Mutating a minibinder against a Sphingomonas SH3 domain protein

The target was a bacterial dipeptidyl-peptidase SH3 domain-containing protein from Sphingomonas, possibly just one domain of the full protein. The site spanned several strands, with neighbouring loops and short helical stretches, and mixed hydrophobic with charged side chains.

Target sequence: MPPHKTFALVGRSRALDPTRFAVRGDLADVRLADQVFAPHYAAPLPRTVAAPADLRAGRTSDSQILVSLVPGDAFELLDITGDLAWGVAPASGCVGYVEAAALGDGA

Starting 68-residue minibinder: GRRSESIRFHFPPDDRNLDPRTLHALIAAAVEEARKEFPKRRLYIRLRVLDDGGLEIIVTAYYDERFQ

The predicted pose of the binder on its target:
Amino acid sequence: MPPHKTFALVGRSRALDPTRFAVRGDLADVRLADQVFAPHYAAPLPRTVAAPADLRAGRTSDSQILVSLVPGDAFELLDITGDLAWGVAPASGCVGYVEAAALGDGA
Amino acid sequence: GRRSESIRFHFPPDDRNLDPRTLHALIAAAVEEARKEFPKRRLYIRLRVLDDGGLEIIVTAYYDERFQ
């Protein structure tokens, strides 16, 4: 086993659409581990949308809106940085960023 | 108080562990065990291949006041 070269990259993360598959930079959804090698994975944490918010392709307020979320919609949280949550909206199949304050508890 | 906790899973050298389906199953098992301990925390997983060819799966659970 070669040292420091831990895994051959099988299925590059940049070949997958980041608005449809939860893969970005060095982080991927753990459910994709048989398709994408990444140095880090995140496990989905189910949440329910508590306030209206847009799911966007990027972190900025002018990023493309992928889908508008309404209270009661499911959201699968993968990461939080600052005021933004990154994850999957399973009803639409969209992956993106939403205000963390718009998410409620998982139950 | 601590803001994160980690559970480390060690697997001895076995070339089969790096097969994508086997690796996925090992990661899923580690996440399942960690989820039992930390059912409401965000979980992150880091992989390390050790110098002897062993595999370490590190599951880190983050405390987040917004979701506790």
């Amino acid at each position: 086993m070669p040292p420091h070269k831990t895994f051959a990259l099988v299925g590059r993360s940049r070949a997958l659409d980041p608005t449809r598959f939860a893969v970005r930079g060095d982080l991927a959804d753990v459910r994709l581990a048989d398709q994408v090698f990444a140095p880090h994975y995140a496990a989905p944490l189910p949440r329910t949308v508590a306030a209206p918010a847009d799911l966007r392709a990027g972190r900025t307020s002018d990023s493309q809106i992928l889908v508008s979320l309404v209270p009661g919609d499911a959201f699968e949280l993968l990461d939080i940085t600052g005021d933004l949550a990154w994850g999957v909206a399973p009803a639409s199949g969209c992956v993106g960023y939403v205000e963390a304050a718009a998410l409620g508890d998982g139950a | 108080g601590r803001r994160s906790e980690s559970i480390r899973f060690h697997f001895p050298p076995d070339d089969r562990n790096l097969d994508p389906r086997t690796l996925h199953a090992l990661i899923a098992a580690a996440v399942e065990e960690a989820r039992k301990e930390f059912p409401k925390r965000r979980l992150y997983i880091r992989l390390r291949v050790l110098d002897d060819g062993g595999l370490e799966i590190i599951v880190t659970a983050y405390y987040d006041e917004r979701f506790q």

All structures were modelled, and every binding outcome was a prediction from the modelled interface rather than a measurement. Each round mutated the best binder so far, called the parent, and was compared with it. Mutated residues always belonged to the binder.

Round 1. Pro20 to Leu and Val31 to Asn changed the first helix, where the proline grazed target Ala33 and Asp34 and the valine grazed target Val30 and Ala43. Predicted binding was reduced. Neither replacement made firm contact. Binder Leu23 reached target Phe37, but binder Ile27 lost target Val30 and binder Ile45 lost target Ala42, suggesting looser hydrophobic packing. The parent stayed.

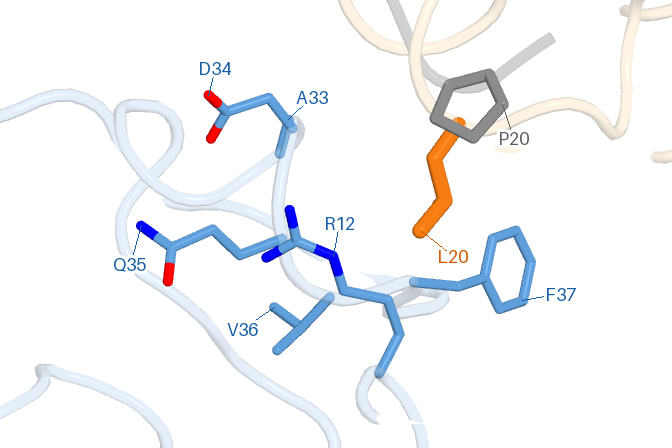
Pro20 to Leu near target Ala33, Asp34 and Phe37, with the old side chain gray, the new one orange and target residues blue. Throughout, dashed lines are the polar contacts of just the one model drawn; the description keeps to bonds found in a majority of the models.

Round 2. His24 to Tyr, Arg35 to Lys, Arg42 to Gln and Arg46 to Tyr came together. On the target, His24 had packed against Ala33 and Asp34, Arg35 had brushed Ala43 to Leu45, and Arg46 had rested on His40. Arg42 had lain across target Leu77 and Ile80, forming a salt bridge with Asp79. The set was expected to hurt and was dropped. Both tyrosines kept the old contacts and Lys35 made no steady ones. Gln42 hydrogen-bonded to the target backbone at Ala43 and Leu78, perhaps a poor trade for the arginine's packing and charge.

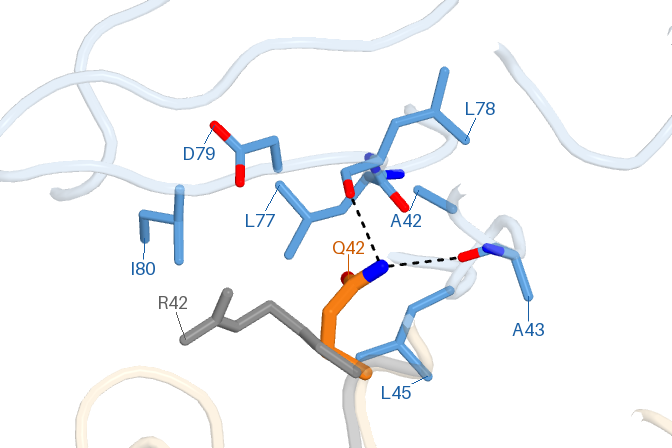
Arg42 to Gln with target Ala43, Leu77, Leu78, Asp79 and Ile80.

Round 3. Leu43 to Trp and Arg46 to Met altered the second strand, where the leucine paired backbone to backbone with target Ala43 and the arginine packed on target His40. Predicted binding was sharply reduced. The model could not place the binder reliably, so there were no contacts to inspect. A bulky indole may have disturbed the strand pairing, though the methionine could also have contributed.

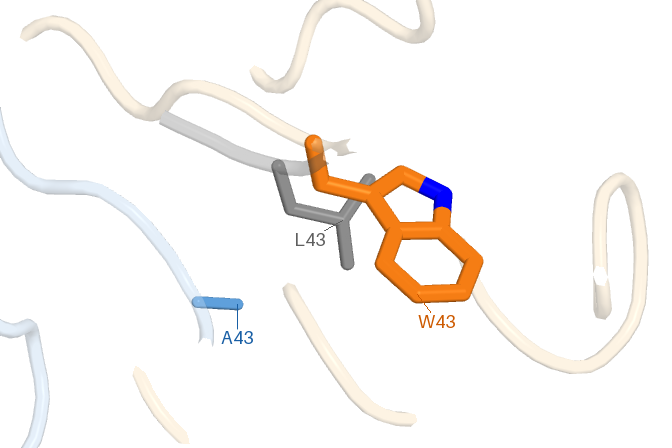
Leu43 to Trp beside target Ala43.

Round 4. The mutations were Ile27 to Val, Gly53 to Arg, Asp64 to Glu and Arg66 to Glu. Ile27 had packed on target Val30 and Tyr41, Gly53 had no steady partner, Asp64 had skimmed target Ile80, and Arg66 had hydrogen-bonded to the backbone of target Gly82. Together they were expected to hurt badly. Glu64 gained a salt bridge with target Arg47, but Val27 no longer reached Tyr41, Glu66 came away, and binder Phe67 lost target Arg47 and Leu103. The new charge pair apparently could not offset those losses.

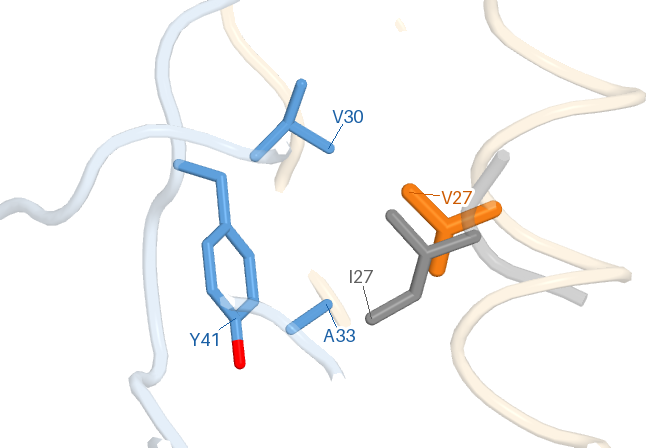
Ile27 to Val with target Val30, Ala33 and Tyr41.

Round 5. Arg42 to Pro replaced the residue bridging to target Asp79, and Leu47 to Lys replaced one lightly touching target Phe37, Pro39 and Tyr41. The parent stayed, since predicted binding was reduced. Lys47 packed on Phe37 and hydrogen-bonded to the backbone of target Ala38. Pro42, however, gave up the salt bridge and firm packing, and binder Phe67 lost target Leu103. Proline lacks a backbone NH and may also have suited the strand poorly.

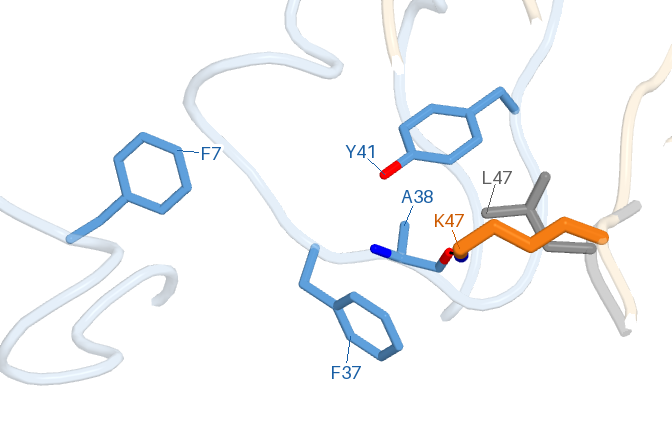
Leu47 to Lys with target Phe37, Ala38 and Tyr41.

Round 6. Arg41 to Leu, Arg42 to Gln, Tyr44 to Leu and Leu47 to Phe reworked the second strand and the loop before it. Arg41 had grazed target Leu45, while Arg42 and Leu47 had the contacts just described. Tyr44 had packed on target Leu27, Ala42 and Asp79, also hydrogen-bonding to that aspartate. Predicted binding was essentially unchanged, and the parent was kept. Leu44 retained only Ala42, but Gln42 hydrogen-bonded to Asp79 and Phe47 packed on target Phe37 and Tyr41. Gains and losses may have cancelled.

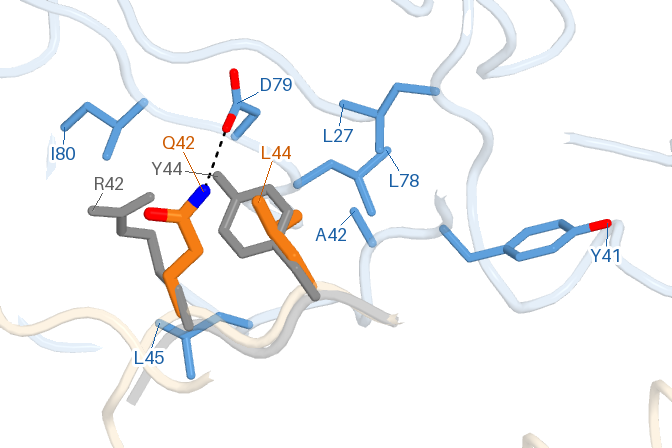
Tyr44 to Leu and Arg42 to Gln with target Leu27, Ala42, Asp79 and Ile80.

Round 7. Ile45 to Val shortened a strand residue that packed on target Val30, Tyr41 and Ala42 and paired with Tyr41's backbone. Phe67 to Trp enlarged a tail residue lying on target Arg47, Leu77, Ile80 and Leu103. Predicted binding was improved, and this became the parent. Val45 kept only the backbone bond, Trp67 held all but Leu103, and binder Arg66 lost its hydrogen bond. These contacts did not explain the gain. The broader ring may have covered its patch better, but neither mutation was tested alone.

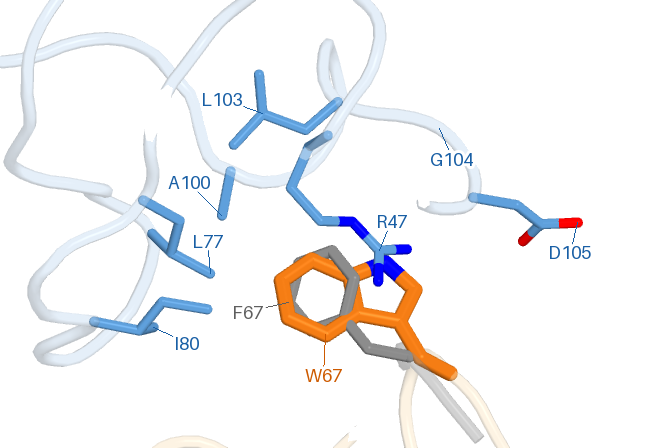
Phe67 to Trp with target Arg47, Leu77, Ile80 and Leu103.

Round 8. Val45 to Glu changed the residue paired with target Tyr41, and Arg66 to Leu changed one now only skimming target Ile80, Gly82 and Ala100. The pair was expected to hurt severely. No trustworthy complex emerged. A plausible cause was the cost of burying a carboxylate near target Val30 and Tyr41.

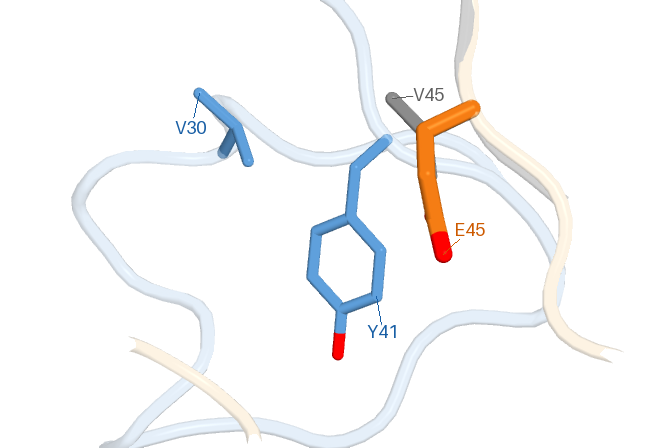
Val45 to Glu with target Val30 and Tyr41.

Round 9. Arg41 to Gly removed a side chain that brushed target Leu45, while Leu43 to Ile reshaped the residue paired with target Ala43. The result was reduced predicted binding. Ile43 kept the pairing and added packing on Ala43, yet binder Arg42 slipped off target Leu77 and Ile80, and binder Trp67 off target Arg47. A flexible glycine or a beta-branched neighbour might have shifted the start of the strand.

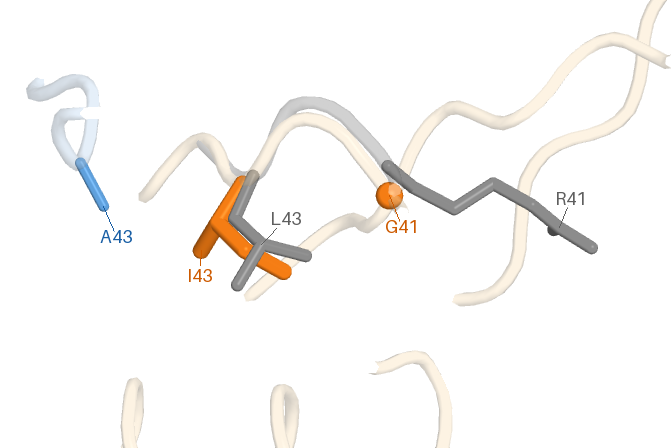
Leu43 to Ile and Arg41 to Gly, with target Ala43.

Round 10. Arg21 to Tyr and Leu47 to Tyr replaced residues in faint contact with the target, the first at Asp34 and the second at Phe37 and Tyr41. Predicted binding held about level, so neither was carried forward. Tyr21 packed on Asp34 and Tyr47 on Phe37, but these seemingly peripheral contacts brought no net benefit.

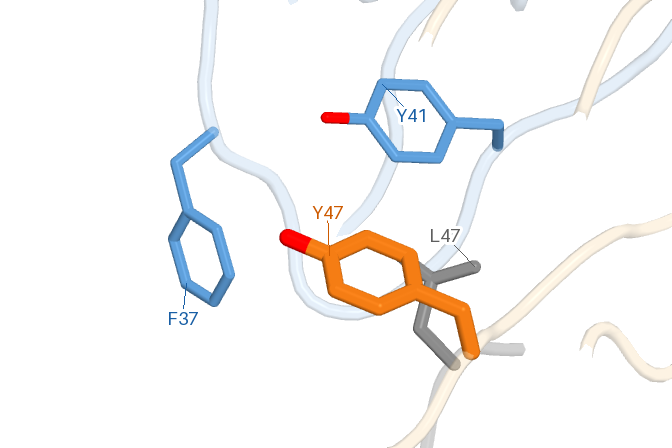
Leu47 to Tyr with target Phe37 and Tyr41.

Round 11. Pro20 to Phe was combined with Arg41 to Gly. In this parent the proline packed on target Asp34, and the arginine just reached target Leu45. The combination was expected to hurt. Phe20 added target Phe37 and binder Val45 gained packing on target Tyr41, so the contacts gave no explanation. Losing a proline at the start of the helix, or loosening the loop with glycine, might have affected the binder's own shape.

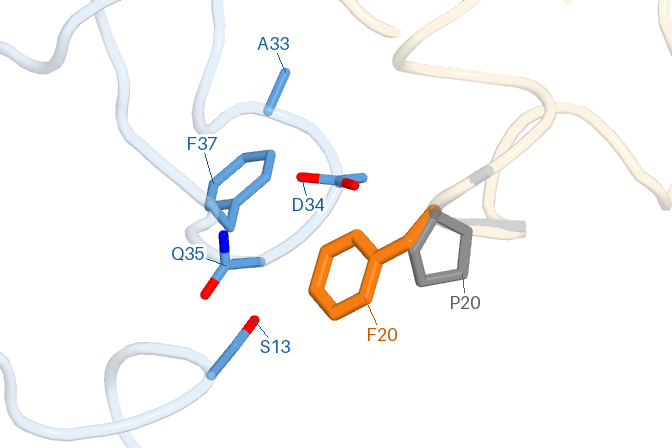
Pro20 to Phe with target Ala33, Asp34 and Phe37.

Round 12. This round introduced Arg21 to Tyr, Ile27 to Trp, Arg42 to Tyr and Asp64 to Val. Arg21 and Asp64 had grazed target Asp34 and Ile80 respectively. Ile27 had sat on target Val30 and Tyr41, and Arg42 on target Leu77, Asp79 and Ile80. Predicted binding was greatly reduced, with no dependable docking. Since Tyr21 had been tolerated in round 10, crowding by the rings at 27 or 42 seemed more likely.

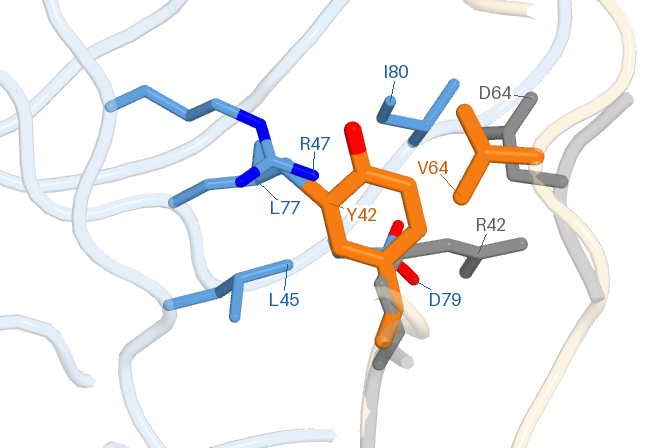
Arg42 to Tyr and Asp64 to Val with target Arg47, Leu77, Asp79 and Ile80.

Round 13. His24 to Arg, Pro39 to Arg, Tyr62 to Pro and Trp67 to Phe were made together. His24 had packed on target Ala33 and Asp34, Pro39 had brushed target Leu45, Tyr62 had no steady partner, and Trp67 had covered target Arg47, Leu77 and Ile80. Predicted binding barely moved, and the parent remained. Arg24 added a salt bridge to Asp34, plus packing and a backbone hydrogen bond at target Arg31. Phe67 lost steady contact, so a better-anchored helix may have balanced a detached tail.

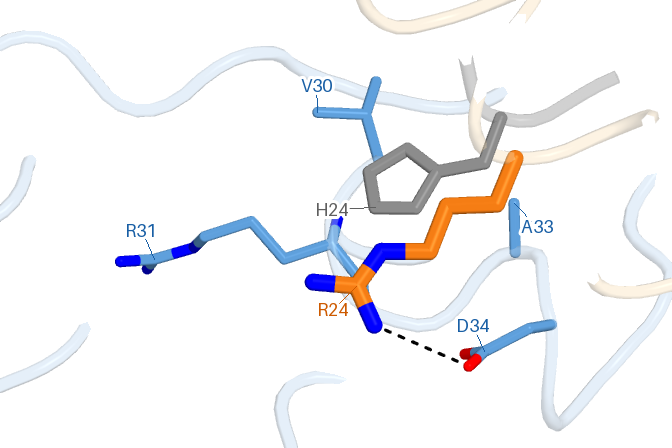
His24 to Arg with target Arg31, Ala33 and Asp34.

Round 14. Ile27 to Leu altered the helix residue on target Val30 and Tyr41, and Arg66 to Gln altered a tail residue lightly touching target Ile80, Gly82 and Ala100. The pair was expected to make little difference and was not kept. Gln66 had no steady partner. Binder Leu27 held Tyr41 while binder Val31 took over Val30, which probably kept that hydrophobic patch covered.

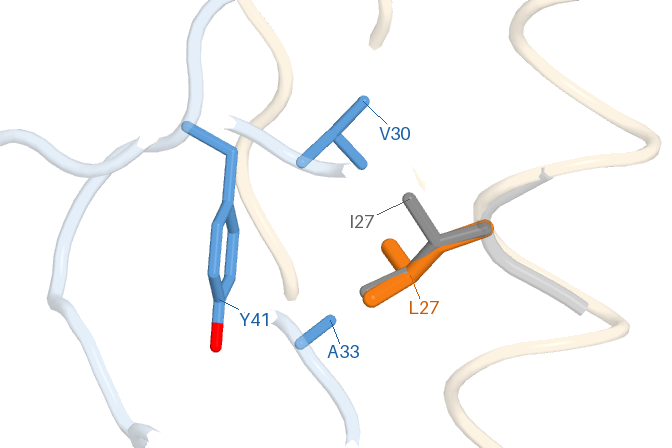
Ile27 to Leu with target Val30, Ala33 and Tyr41.

Round 15. Pro39 to Asp changed a loop residue skimming target Leu45, and Arg42 to Phe changed the residue spanning target Leu77, Asp79 and Ile80. A large reduction in predicted binding followed, with no reliable placement. Phenylalanine offered Asp79 no polar partner and, like the earlier tyrosine, may have fitted poorly. The aspartate's share was unknown.

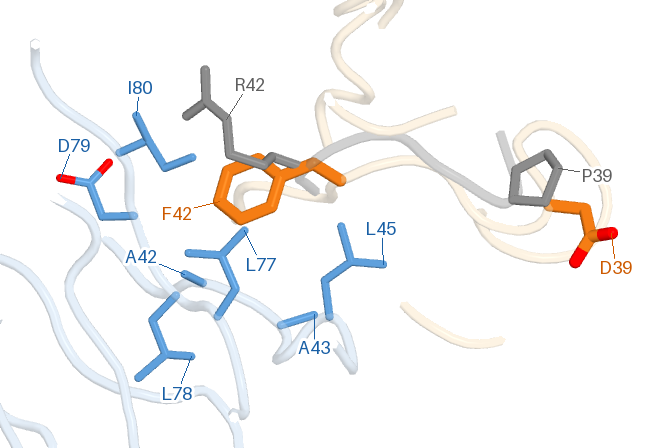
Arg42 to Phe and Pro39 to Asp with target Leu45, Leu77, Asp79 and Ile80.

Round 16. Arg42 to Ile, Tyr44 to Phe, Val45 to Phe and Arg66 to Met all increased hydrophobicity. Arg42 and Tyr44 had both bonded to target Asp79, Val45 had paired with target Tyr41, and Arg66 had grazed target Ile80, Gly82 and Ala100. These were expected to hurt heavily, and the binder found no convincing position. Stripping Asp79 of its polar partners and forcing a ring in at 45 were both plausible causes.

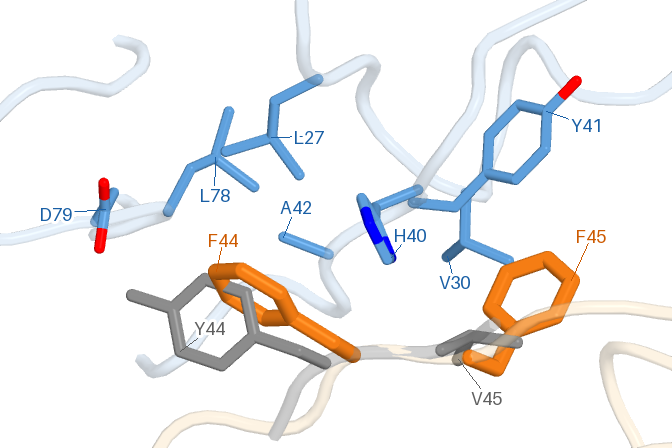
Tyr44 to Phe and Val45 to Phe with target Leu27, Val30, Tyr41 and Asp79.

Round 17. Leu23 to Val, His24 to Ala and Ile27 to Leu changed the helix, and Arg48 to Glu changed the second strand. His24 had packed on target Ala33 and Asp34 and Ile27 on target Val30 and Tyr41, while the others had no steady partners. The set was expected to help and became the parent. Ala24 kept the histidine's partners, binder Leu27 held Tyr41, and binder Val31 picked up Val30, although binder Pro20 lost Asp34. Smaller side chains may have let the helix settle better. Similar repacking had brought no gain in round 14, and no single mutation could be credited.

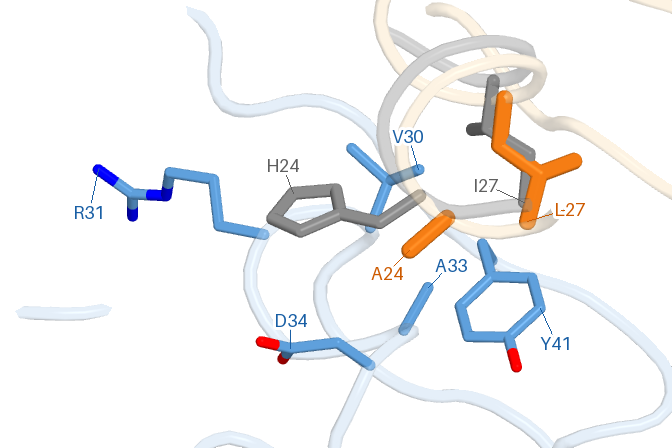
His24 to Ala and Ile27 to Leu with target Val30, Ala33, Asp34 and Tyr41.

Round 18. Val45 to Arg replaced the residue paired with target Tyr41, and Val49 to Met replaced one without steady target contact. Predicted binding was steeply reduced, leaving no credible complex. As with glutamate and phenylalanine, the arginine was probably ill suited to a tight, nonpolar spot, though a second mutation again clouded the cause.

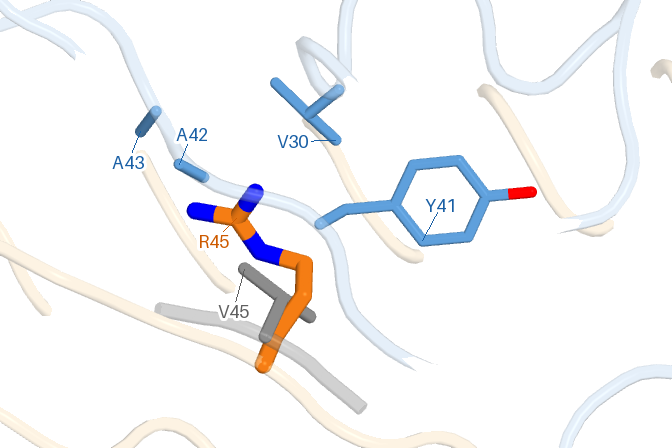
Val45 to Arg with target Val30, Tyr41, Ala42 and Ala43.

The best design overall came from round 17, with a confidently modelled interface and improved predicted binding over the start. It carried Leu23 to Val, His24 to Ala, Ile27 to Leu, Ile45 to Val, Arg48 to Glu and Phe67 to Trp.

Final sequence: GRRSESIRFHFPPDDRNLDPRTVAALLAAAVEEARKEFPKRRLYVRLEVLDDGGLEIIVTAYYDERWQ

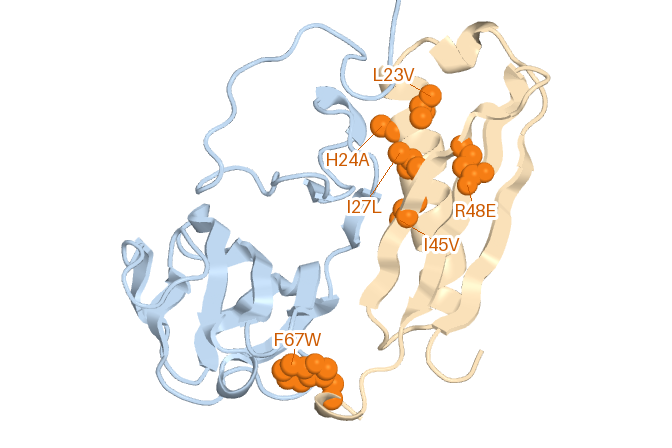
The final complex, with the target pale blue, the binder pale orange and side chains that differ from the start as orange spheres.

The predictions favored a binder strand paired through positions 43 and 45 with the backbone of target Ala43 and Tyr41, carrying leucine at 43 and a compact hydrophobic residue at 45. Arg42 packed on target Leu77 and Ile80, although its salt bridge was absent from the final model, and Tyr44 supplied packing and a hydrogen bond to target Asp79. On the helix, they favored alanine at 24 against target Ala33 and Asp34, and aliphatic residues at 27 and 31 over target Tyr41 and Val30. In the tail, they favored tryptophan at 67 against target Arg47, Ile80 and Leu103.

Most mutations came in groups, so the warnings were tentative. The predictions disfavored charge or bulk at binder position 45, tryptophan at 27 or 43, proline or hydrophobic replacements at 42, glycine at 41, and replacing Pro20. Extra contacts with target Phe37 never came with better predicted binding.